The target was a phage-related protein, or possibly one domain of it.

Target sequence: MKMPKPVEFRGSALDDLRSFPSDARREAGHQIDQVQNGHEPADWKPMPTVGKGVREIRIRDAGDAFRVIYVAKLGDTVYILHCFQKKTQKTAKGDLHLAEQRYRDLLKELGR

Starting nanobody (VHH), numbered sequentially along the chain: QVQLQESGGGLVAAGGSLRLSCAASGNISSLDTAGWYRQAPGKERELVASISRSGTAYYADSVKGRFTISRDNAKNTVYLAMASLKPEDTAVYYCAATHDLGFIIISTSENFYEYWGQGTQVTVSS

Modelled complex:
Amino acid sequence: MKMPKPVEFRGSALDDLRSFPSDARREAGHQIDQVQNGHEPADWKPMPTVGKGVREIRIRDAGDAFRVIYVAKLGDTVYILHCFQKKTQKTAKGDLHLAEQRYRDLLKELGR
Amino acid sequence: QVQLQESGGGLVAAGGSLRLSCAASGNISSLDTAGWYRQAPGKERELVASISRSGTAYYADSVKGRFTISRDNAKNTVYLAMASLKPEDTAVYYCAATHDLGFIIISTSENFYEYWGQGTQVTVSS
């Protein structure tokens, strides 16, 4: 049986995920678990503006939209870069900039 | 508001076996992800094994094939079966758990685990 990839939460991403409403938080956990086991999330899109290989998990809860930005192809670890509620149809520039900053910091840490 | 209590540590000869238990009490319905960390004298604390609510397990390379993590959700208890013990397994073993991310997240980060036990000593004599 193949072991899952461990997860690492960057910056405040874990605290932000824990602030989701309980159904959205548990759904995000389920989708992250799928990624840990080498599967794709149920609903995701690529995020090239954040960085190469970066994806966004898309979650809806009671009409609200939640997002988990992650990268899983930098090694044996799934990195969770940013978790947030999407308040408009476009992702806010602040959320994109934070995810990009954490991606850049991660690349430096990994020597890439 | 959740308390973890380890038991089952002790002195054992090399090649021997021990079974650690971690009982959870307090205001919990159940544990989500639970794990065992260990800290040897003069070393950093390290993840040994973790197990999700559904039973998916992760093991550090140093213990694969020798240790087995399991859980009994009815008793709110997590176990670490340790076999083929070596002197380098000598450490204080800590139970750790979290309960609010649902399903099946396995993390190596210590801050992922919200609750920690006091630790139980395992000593493996050569």
């Amino acid at each position: 049986m193949k072991m899952p990839k461990p997860v690492e939460f960057r910056g405040s991403a874990l605290d932000d995920l824990r602030s989701f409403p309980s159904d959205a938080r548990r759904e995000a956990g389920h989708q992250i678990d799928q990624v840990q086991n080498g599967h794709e999330p149920a609903d995701w899109k690529p995020m090239p503006t954040v960085g190469k290989g970066v994806r966004e998990i898309r979650i809806r809860d009671a009409g609200d939209a939640f997002r988990v930005i992650y990268v899983a192809k930098l090694g044996d670890t799934v990195y969770i870069l940013h978790c947030f509620q999407k308040k408009t149809q476009k992702t806010a520039k602040g959320d994109l900039h934070l995810a990009e900053q954490r991606y850049r910091d991660l690349l430096k840490e990994l020597g890439r | 508001q959740v308390q973890l209590q380890e038991s089952g540590g002790g002195l054992v000869a090399a090649g021997g076996s021990l079974r650690l238990s971690c009982a959870a009490s307090g205001n919990i319905s159940s544990l989500d992800t639970a794990g065992w960390y260990r800290q040897a004298p003069g070393k950093e604390r390290e993840l040994v094994a973790s197990i999700s609510r559904s039973g998916t397990a992760y093991y550090a390379d140093s213990v694969k094939g020798r240790f087995t993590i399991s859980r009994d959700n009815a008793k709110n208890t997590v176990y670490l079966a340790m076999a083929s013990l070596k002197p380098e397994d000598t450490a204080v073993y800590y139970c750790a758990a979290t309960h609010d991310l649902g399903f099946i997240i396995i993390s190596t980060s210590e801050n992922f685990y919200e609750y920690w036990g006091q630790g139980t000593q395992v000593t493996v004599s050569s």

All structures and outcomes described here were computed, and none was measured in a laboratory.

The S109Q mutant came out ahead of the starting design in the prediction. Ser109, in the binder's CDR3, had only grazed Val7 and Glu8 on a strand of the target. Gln109 packed against Glu8 and hydrogen-bonded to the backbone of Phe9, suggesting that the longer amide side chain reached a partner that serine could not. Although the binder's Phe103 lost contact with the target's His30, the mutant became the working design.

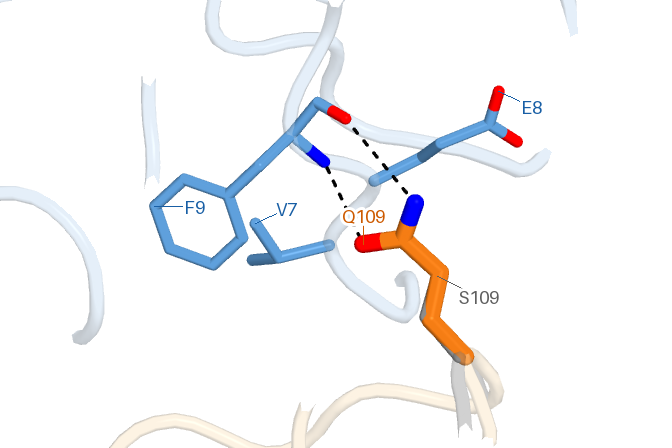
S109Q beside target residues Val7, Glu8 and Phe9, with the old side chain in gray, the new one in orange and the target's residues in blue. Only one of the repeated predictions is pictured each time, with dashes for its possible hydrogen bonds; the description keeps to bonds found in a majority of the models.

Q109H, at the same position, came out behind the working design in the prediction. His109 still lay against the target's Glu8 but made no hydrogen bond to the Phe9 backbone. The rigid ring probably could not place a polar atom where the flexible glutamine had, and Gln109 was kept.

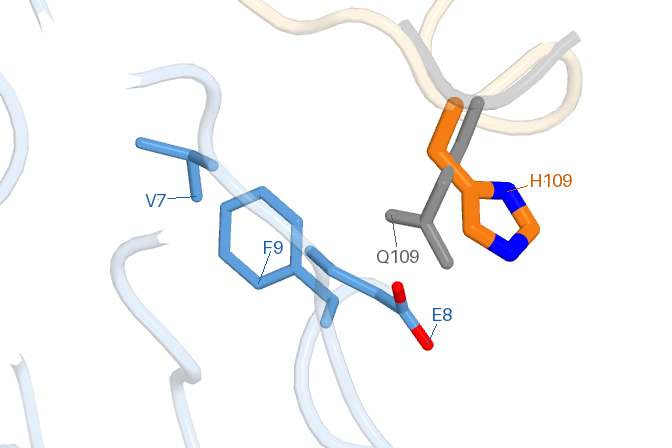
Q109H with the target's Val7, Glu8 and Phe9.

With I106H, the prediction put the mutant behind. Ile106 in CDR3 used its main chain to hydrogen-bond with the target's Val7 backbone and with Gln36. Histidine preserved both bonds and added packing on the target's Pro4, while the binder's Phe103 gained contact with the target's Arg26. These contacts did not explain the setback, although a branched aliphatic residue may favor the extended backbone needed to pair with a strand.

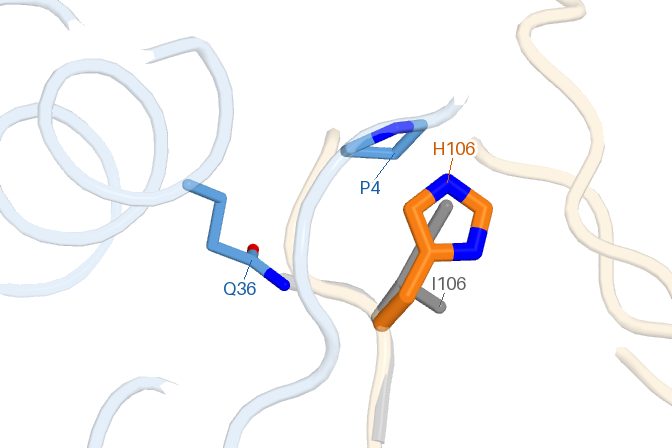
I106H near target residues Pro4 and Gln36.

I106Y also fell behind the working design. Tyr106 retained the main-chain bonds, packed along the target's Pro4, Lys5 and Pro6, and hydrogen-bonded to the Pro4 backbone. The binder's Asp100 and Phe103 gained contacts too, but in CDR2, Thr56, Tyr58 and Tyr59 lost their packing on the target's Pro4, Pro6 and Met3, respectively. The large ring may have won its contacts at the expense of CDR2.

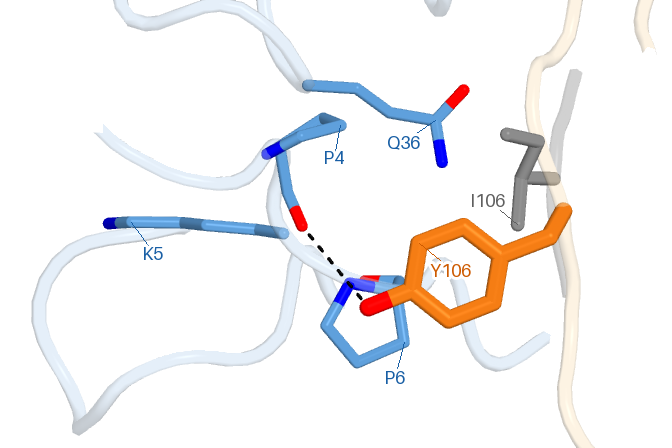
I106Y alongside the target's Pro4, Lys5, Pro6 and Gln36.

The F112W mutant came out about level with the working design. Like the original phenylalanine, Trp112 in CDR3 rested on the target's Phe9 and Leu14 and formed a backbone hydrogen bond to Arg18. This hydrophobic patch appeared to accept a larger aromatic ring without rewarding it, so Phe112 stayed.

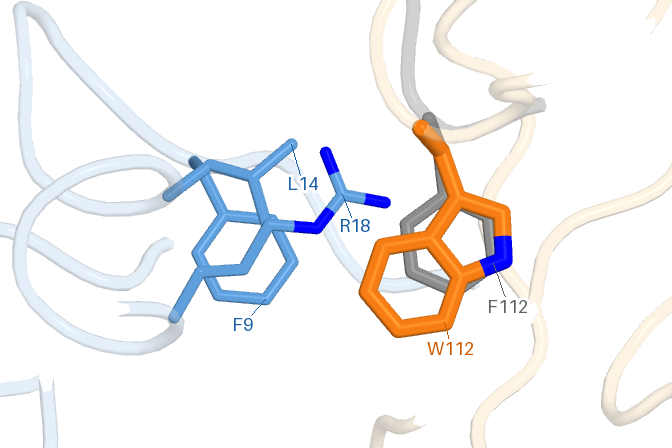
F112W with Phe9, Leu14 and Arg18 of the target.

I106D came out far behind in the prediction. Asp106 kept the backbone pairing with the target's Val7 but lost the bond to Gln36, and the binder's Tyr58, Tyr59 and Lys64 all lost contact with the target's Met3. A carboxylate is costly to shield from water and was probably ill suited to this proline-rich stretch of the target. Isoleucine remained at position 106.

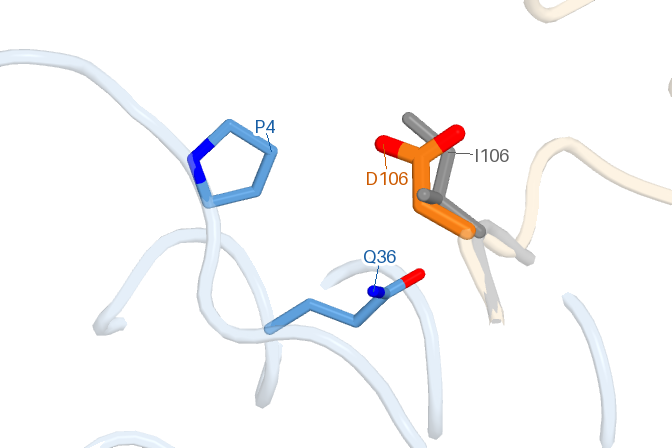
I106D with the target's Pro4 and Gln36.

Shortening a CDR3 side chain with L101A moved the design ahead. Leu101 had packed on the target's Arg18 and made a backbone hydrogen bond to Arg25, whereas Ala101 only brushed Arg25. The binder's Phe103 now packed on Arg18, so removing the leucine may have let the loop settle differently against the target's helices. The change was carried forward.

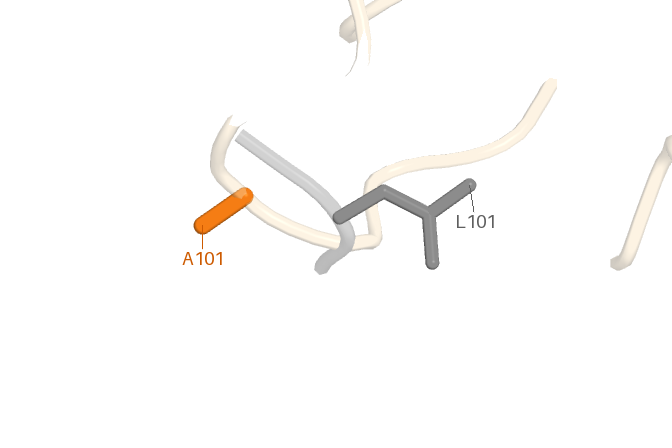
L101A, with the old binder laid onto the new pose and no target residue close enough to be drawn.

The prediction placed T108Y behind the new working design. Both threonine and tyrosine at this CDR3 position packed on the target's Pro6, so the ring found no additional partner. Elsewhere, the binder's Asn111 gained a backbone hydrogen bond to the target's Arg18, while its Glu114 stopped packing on that residue. The added bulk may have shifted the loop, and the change was dropped.

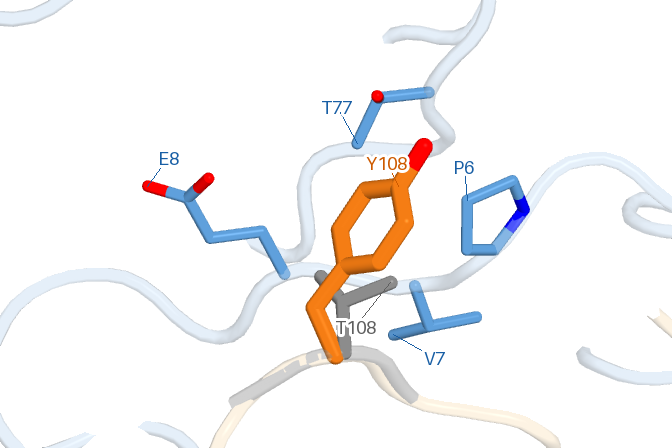
T108Y among target residues Pro6, Val7, Glu8 and Thr77.

I104S came out ahead in the prediction. Ile104 in CDR3 had packed against Asp33 on a helix of the target, and Ser104 made only marginal contact with it. No new interaction accounted for the gain, but a small polar residue plausibly made a better neighbor for the carboxylate than a hydrophobic one that screened it from water. Ser104 joined the working design.

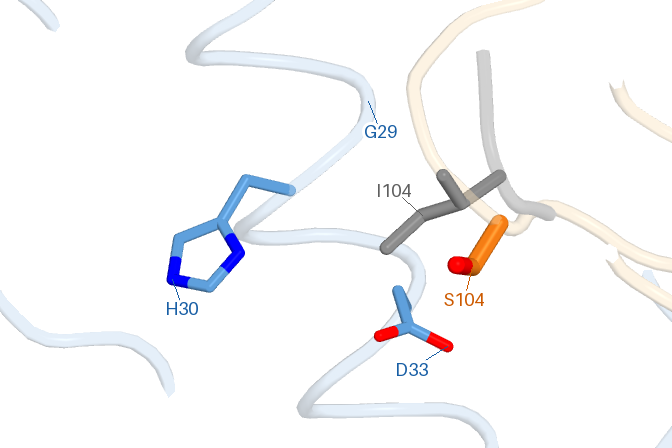
I104S near the target's Gly29, His30 and Asp33.

T108W left the design far behind. Trp108 packed on the target's Pro6, just as threonine had, and the contacts gave no direct explanation for so large a drop. Together with the tyrosine result, it suggested that this position tolerated bulky side chains poorly.

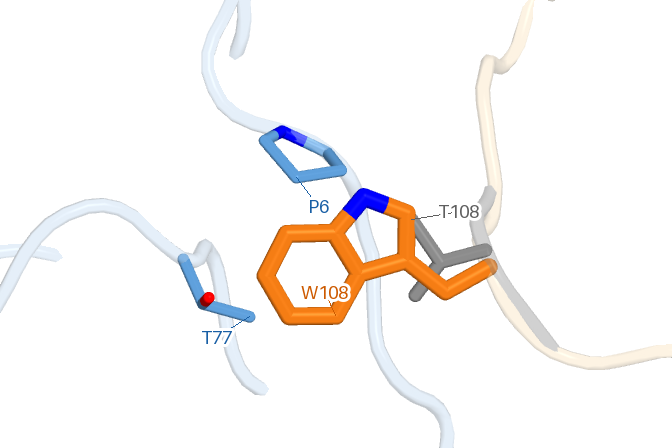
T108W with target residues Pro6 and Thr77.

The double mutant D100G+I105S finished roughly even with the working design. In CDR3, Asp100 had only skimmed the target's Arg18 and Arg25, and glycine made no consistent contact. Ile105 had sat against the target's Val7, Phe9, Gly29 and Ile32, between strand and helix, whereas Ser105 lightly touched Val7, Ile32 and Gln36. The binder's Ser107 gained packing on Val7. The loss of hydrophobic contact was thus either tolerated or offset, but the effects of the two changes could not be separated. Neither was kept.

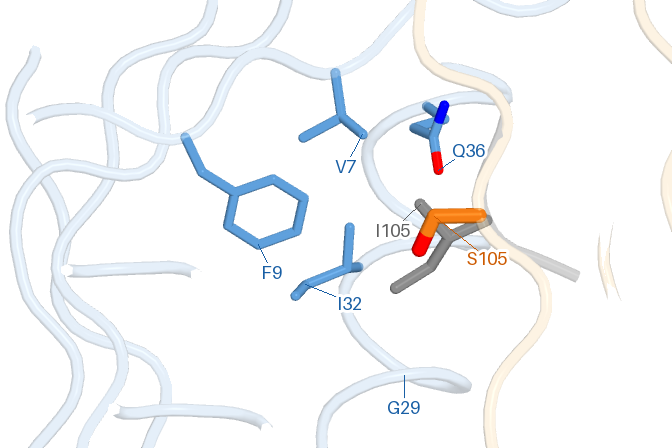
I105S with the target's Val7, Phe9, Gly29, Ile32 and Gln36.

R53Q made little difference to the prediction. Neither arginine nor glutamine at this CDR2 position held a persistent contact with the target, which probably explained why removing the charge mattered so little. The working design retained Arg53.

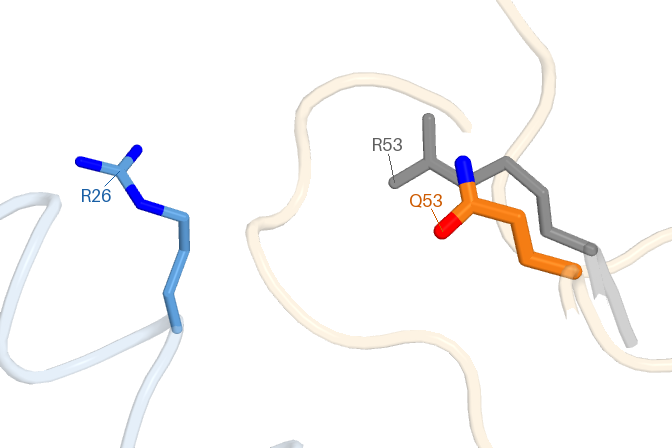
R53Q and the target's Arg26.

The F112I mutant came out behind. Ile112 maintained the packing on the target's Phe9 and the backbone bond to Arg18 but no longer reached Leu14, and the binder's Glu114 lost its packing on Arg18. Because phenylalanine and tryptophan had both spanned Phe9 and Leu14, a broad aromatic face appeared to suit this patch better than a shorter, branched side chain.

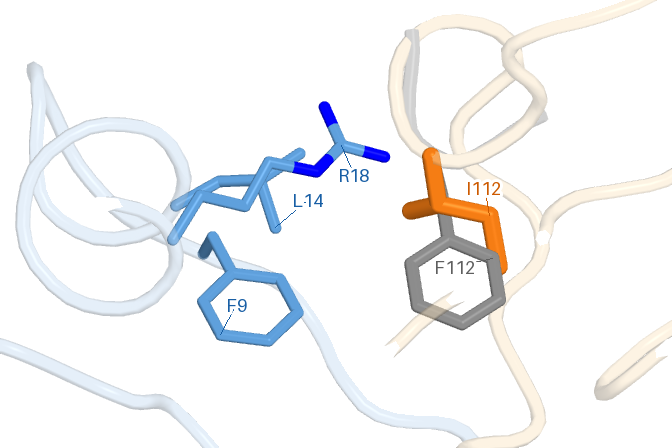
F112I beside target residues Phe9, Leu14 and Arg18.

F103L+I105R fell far behind in the prediction. The binder's Phe103 had been in faint contact with the target's Gly29, and Leu103 packed on Leu17 instead. Arg105 gave up the isoleucine's packing on the target's Val7, Phe9, Gly29 and Ile32 and merely grazed Asp33. A long, charged side chain was a likely mismatch for that nonpolar groove, although the change at position 103 may have contributed.

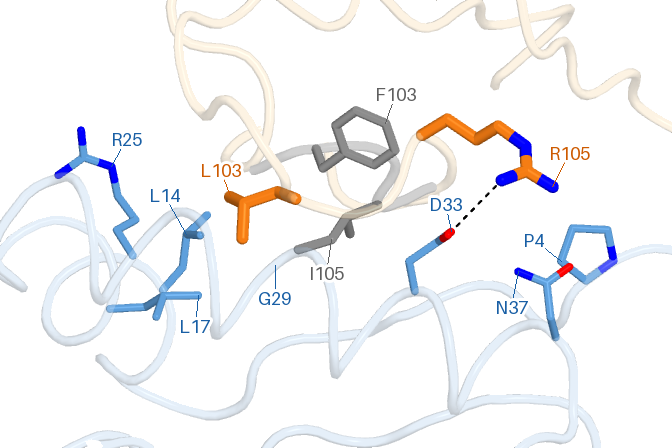
F103L+I105R with the target's Pro4, Leu14, Leu17, Arg25, Gly29, Asp33 and Asn37.

Made alone, I105Q came out behind the working design. Gln105 packed on the target's Val7, Gly29, Ile32 and Gln36 and hydrogen-bonded to the Gly29 backbone, but lost contact with Phe9. The binder's Ile106 also gained packing on the target's Pro6. The new interactions may not have repaid the cost of fitting a longer, polar side chain into the groove, and Ile105 stayed.

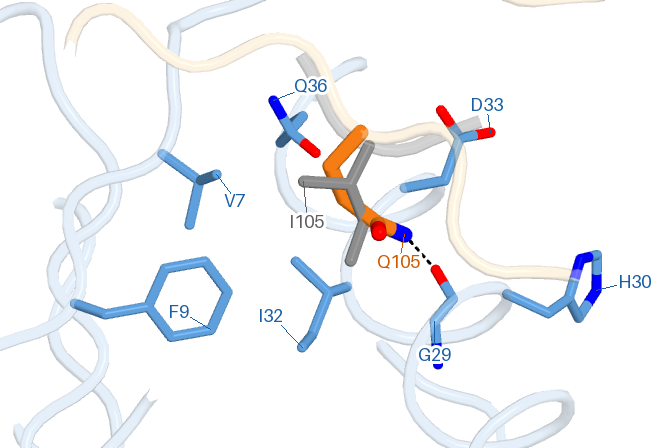
I105Q among target residues Val7, Phe9, Gly29, His30, Ile32, Asp33 and Gln36.

The prediction put Y58L+I105W far behind. Leu58 in CDR2 packed on the target's Met3 and Pro6, as tyrosine had. Trp105 kept all of the isoleucine's partners and extended to the target's Leu17. The contacts therefore did not account for the drop, which could have reflected crowding by the indole, loss of the tyrosine ring, or both.

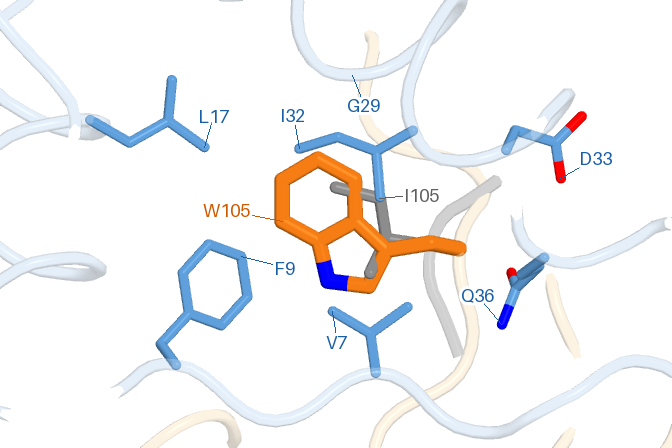
I105W with the target's Val7, Phe9, Leu17, Gly29, Ile32, Asp33 and Gln36.

Y58M came out behind as well. Met58 preserved the packing on the target's Met3 and Pro6, but the neighboring binder residue, Tyr59, lost contact with Met3. A flat aromatic ring may have supported this N-terminal segment of the target better than an aliphatic chain, so Tyr58 was retained.

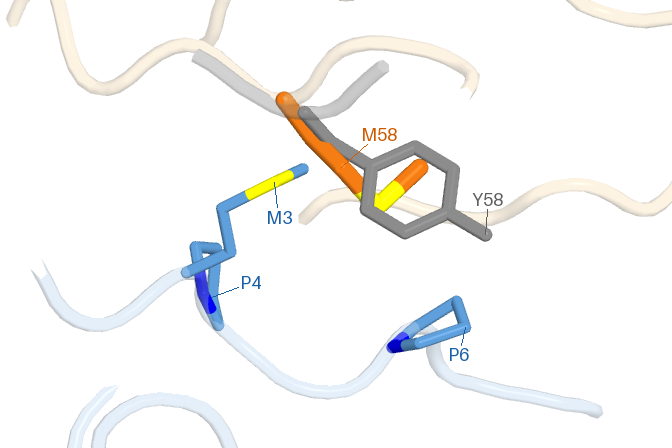
Y58M near Met3, Pro4 and Pro6 of the target.

With T108R, the design dropped far behind. Thr108 had packed on the target's Pro6, but the mutant could not be placed on the target with confidence, so its contacts could not be interpreted. The outcome was consistent with the aromatic changes here, as every larger side chain tried had fared worse than threonine.

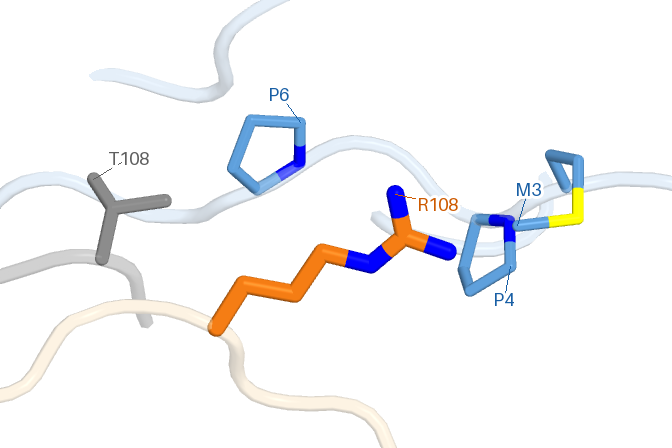
T108R with target residues Met3, Pro4 and Pro6.

I105L+E114N came out ahead in the prediction and became the working design. Leu105 packed on the target's Ile32 and Asp33, keeping to the helix and giving up the isoleucine's contacts with Val7, Phe9 and Gly29. Glu114 in CDR3 had packed on the target's Arg18, which Asn114 scarcely touched. Meanwhile, the binder's Ile106 and Ser107 gained packing on the target's Pro4 and Val7, respectively. The loop may have seated more closely along the strand, but neither change could be credited alone.

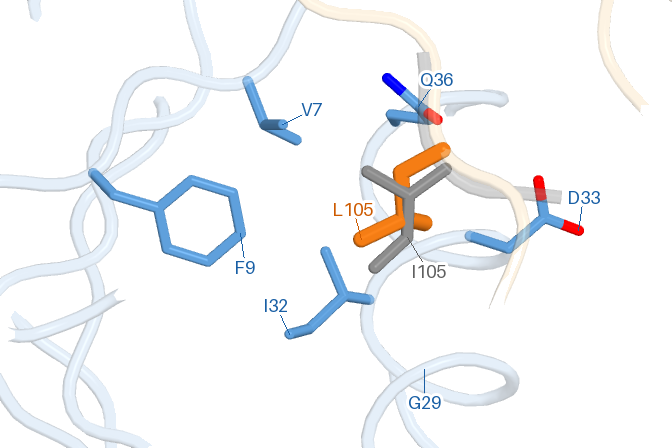
I105L with the target's Val7, Phe9, Gly29, Ile32, Asp33 and Gln36.

This mutant was the best design overall. It carried L101A+I104S+I105L+S109Q+E114N, all in CDR3, and came out far ahead of the starting nanobody, with a confidently predicted interface.

Final sequence: QVQLQESGGGLVAAGGSLRLSCAASGNISSLDTAGWYRQAPGKERELVASISRSGTAYYADSVKGRFTISRDNAKNTVYLAMASLKPEDTAVYYCAATHDAGFSLISTQENFYNYWGQGTQVTVSS

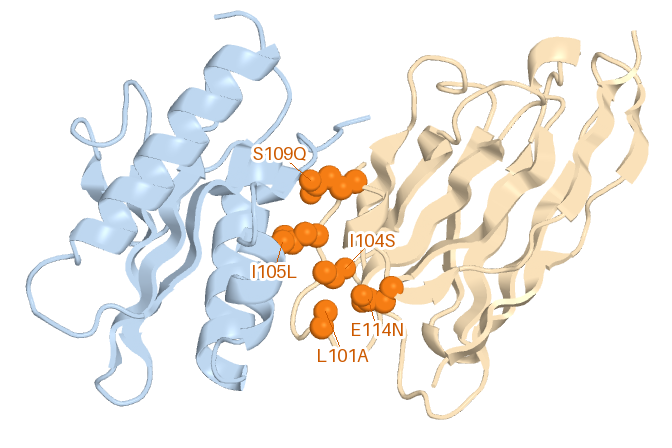
The whole final complex, with the target in pale blue, the binder in pale orange and the side chains that differ from the start as orange spheres.

Overall, the predictions favored a CDR3 that ran along the target's Val7–Phe9 strand and leaned against the adjacent helices. In the binder, Ile106 paired its backbone with the target's Val7, Ser107 hydrogen-bonded to the Val7 backbone, and a flexible amide at position 109 reached the Phe9 backbone. A compact threonine suited position 108, against the target's Pro6, and an aromatic ring at position 112 covered the target's Phe9 and Leu14. The binder's Phe103 lay across the target's Leu17, Arg18, Arg25 and Gly29, with small residues preferred nearby at positions 101 and 104. Position 105 did best with a medium-sized aliphatic residue facing the target's Ile32, although serine was tolerated in a double mutant. Outside CDR3, the binder's Thr56, Tyr58, Tyr59 and framework Lys64 held the target's Met3, Pro4 and Pro6, with tyrosine preferred at position 58.

The predictions disfavored bulky side chains at binder position 108, rings and especially a negative charge at 106, histidine at 109, and loss of the aromatic ring at 58 or 112. Glutamine was also disfavored at 105, as were arginine and tryptophan, though those two were tried only alongside other changes. Additional contacts did not in themselves make a better design, and removing side-chain bulk from CDR3 sometimes did.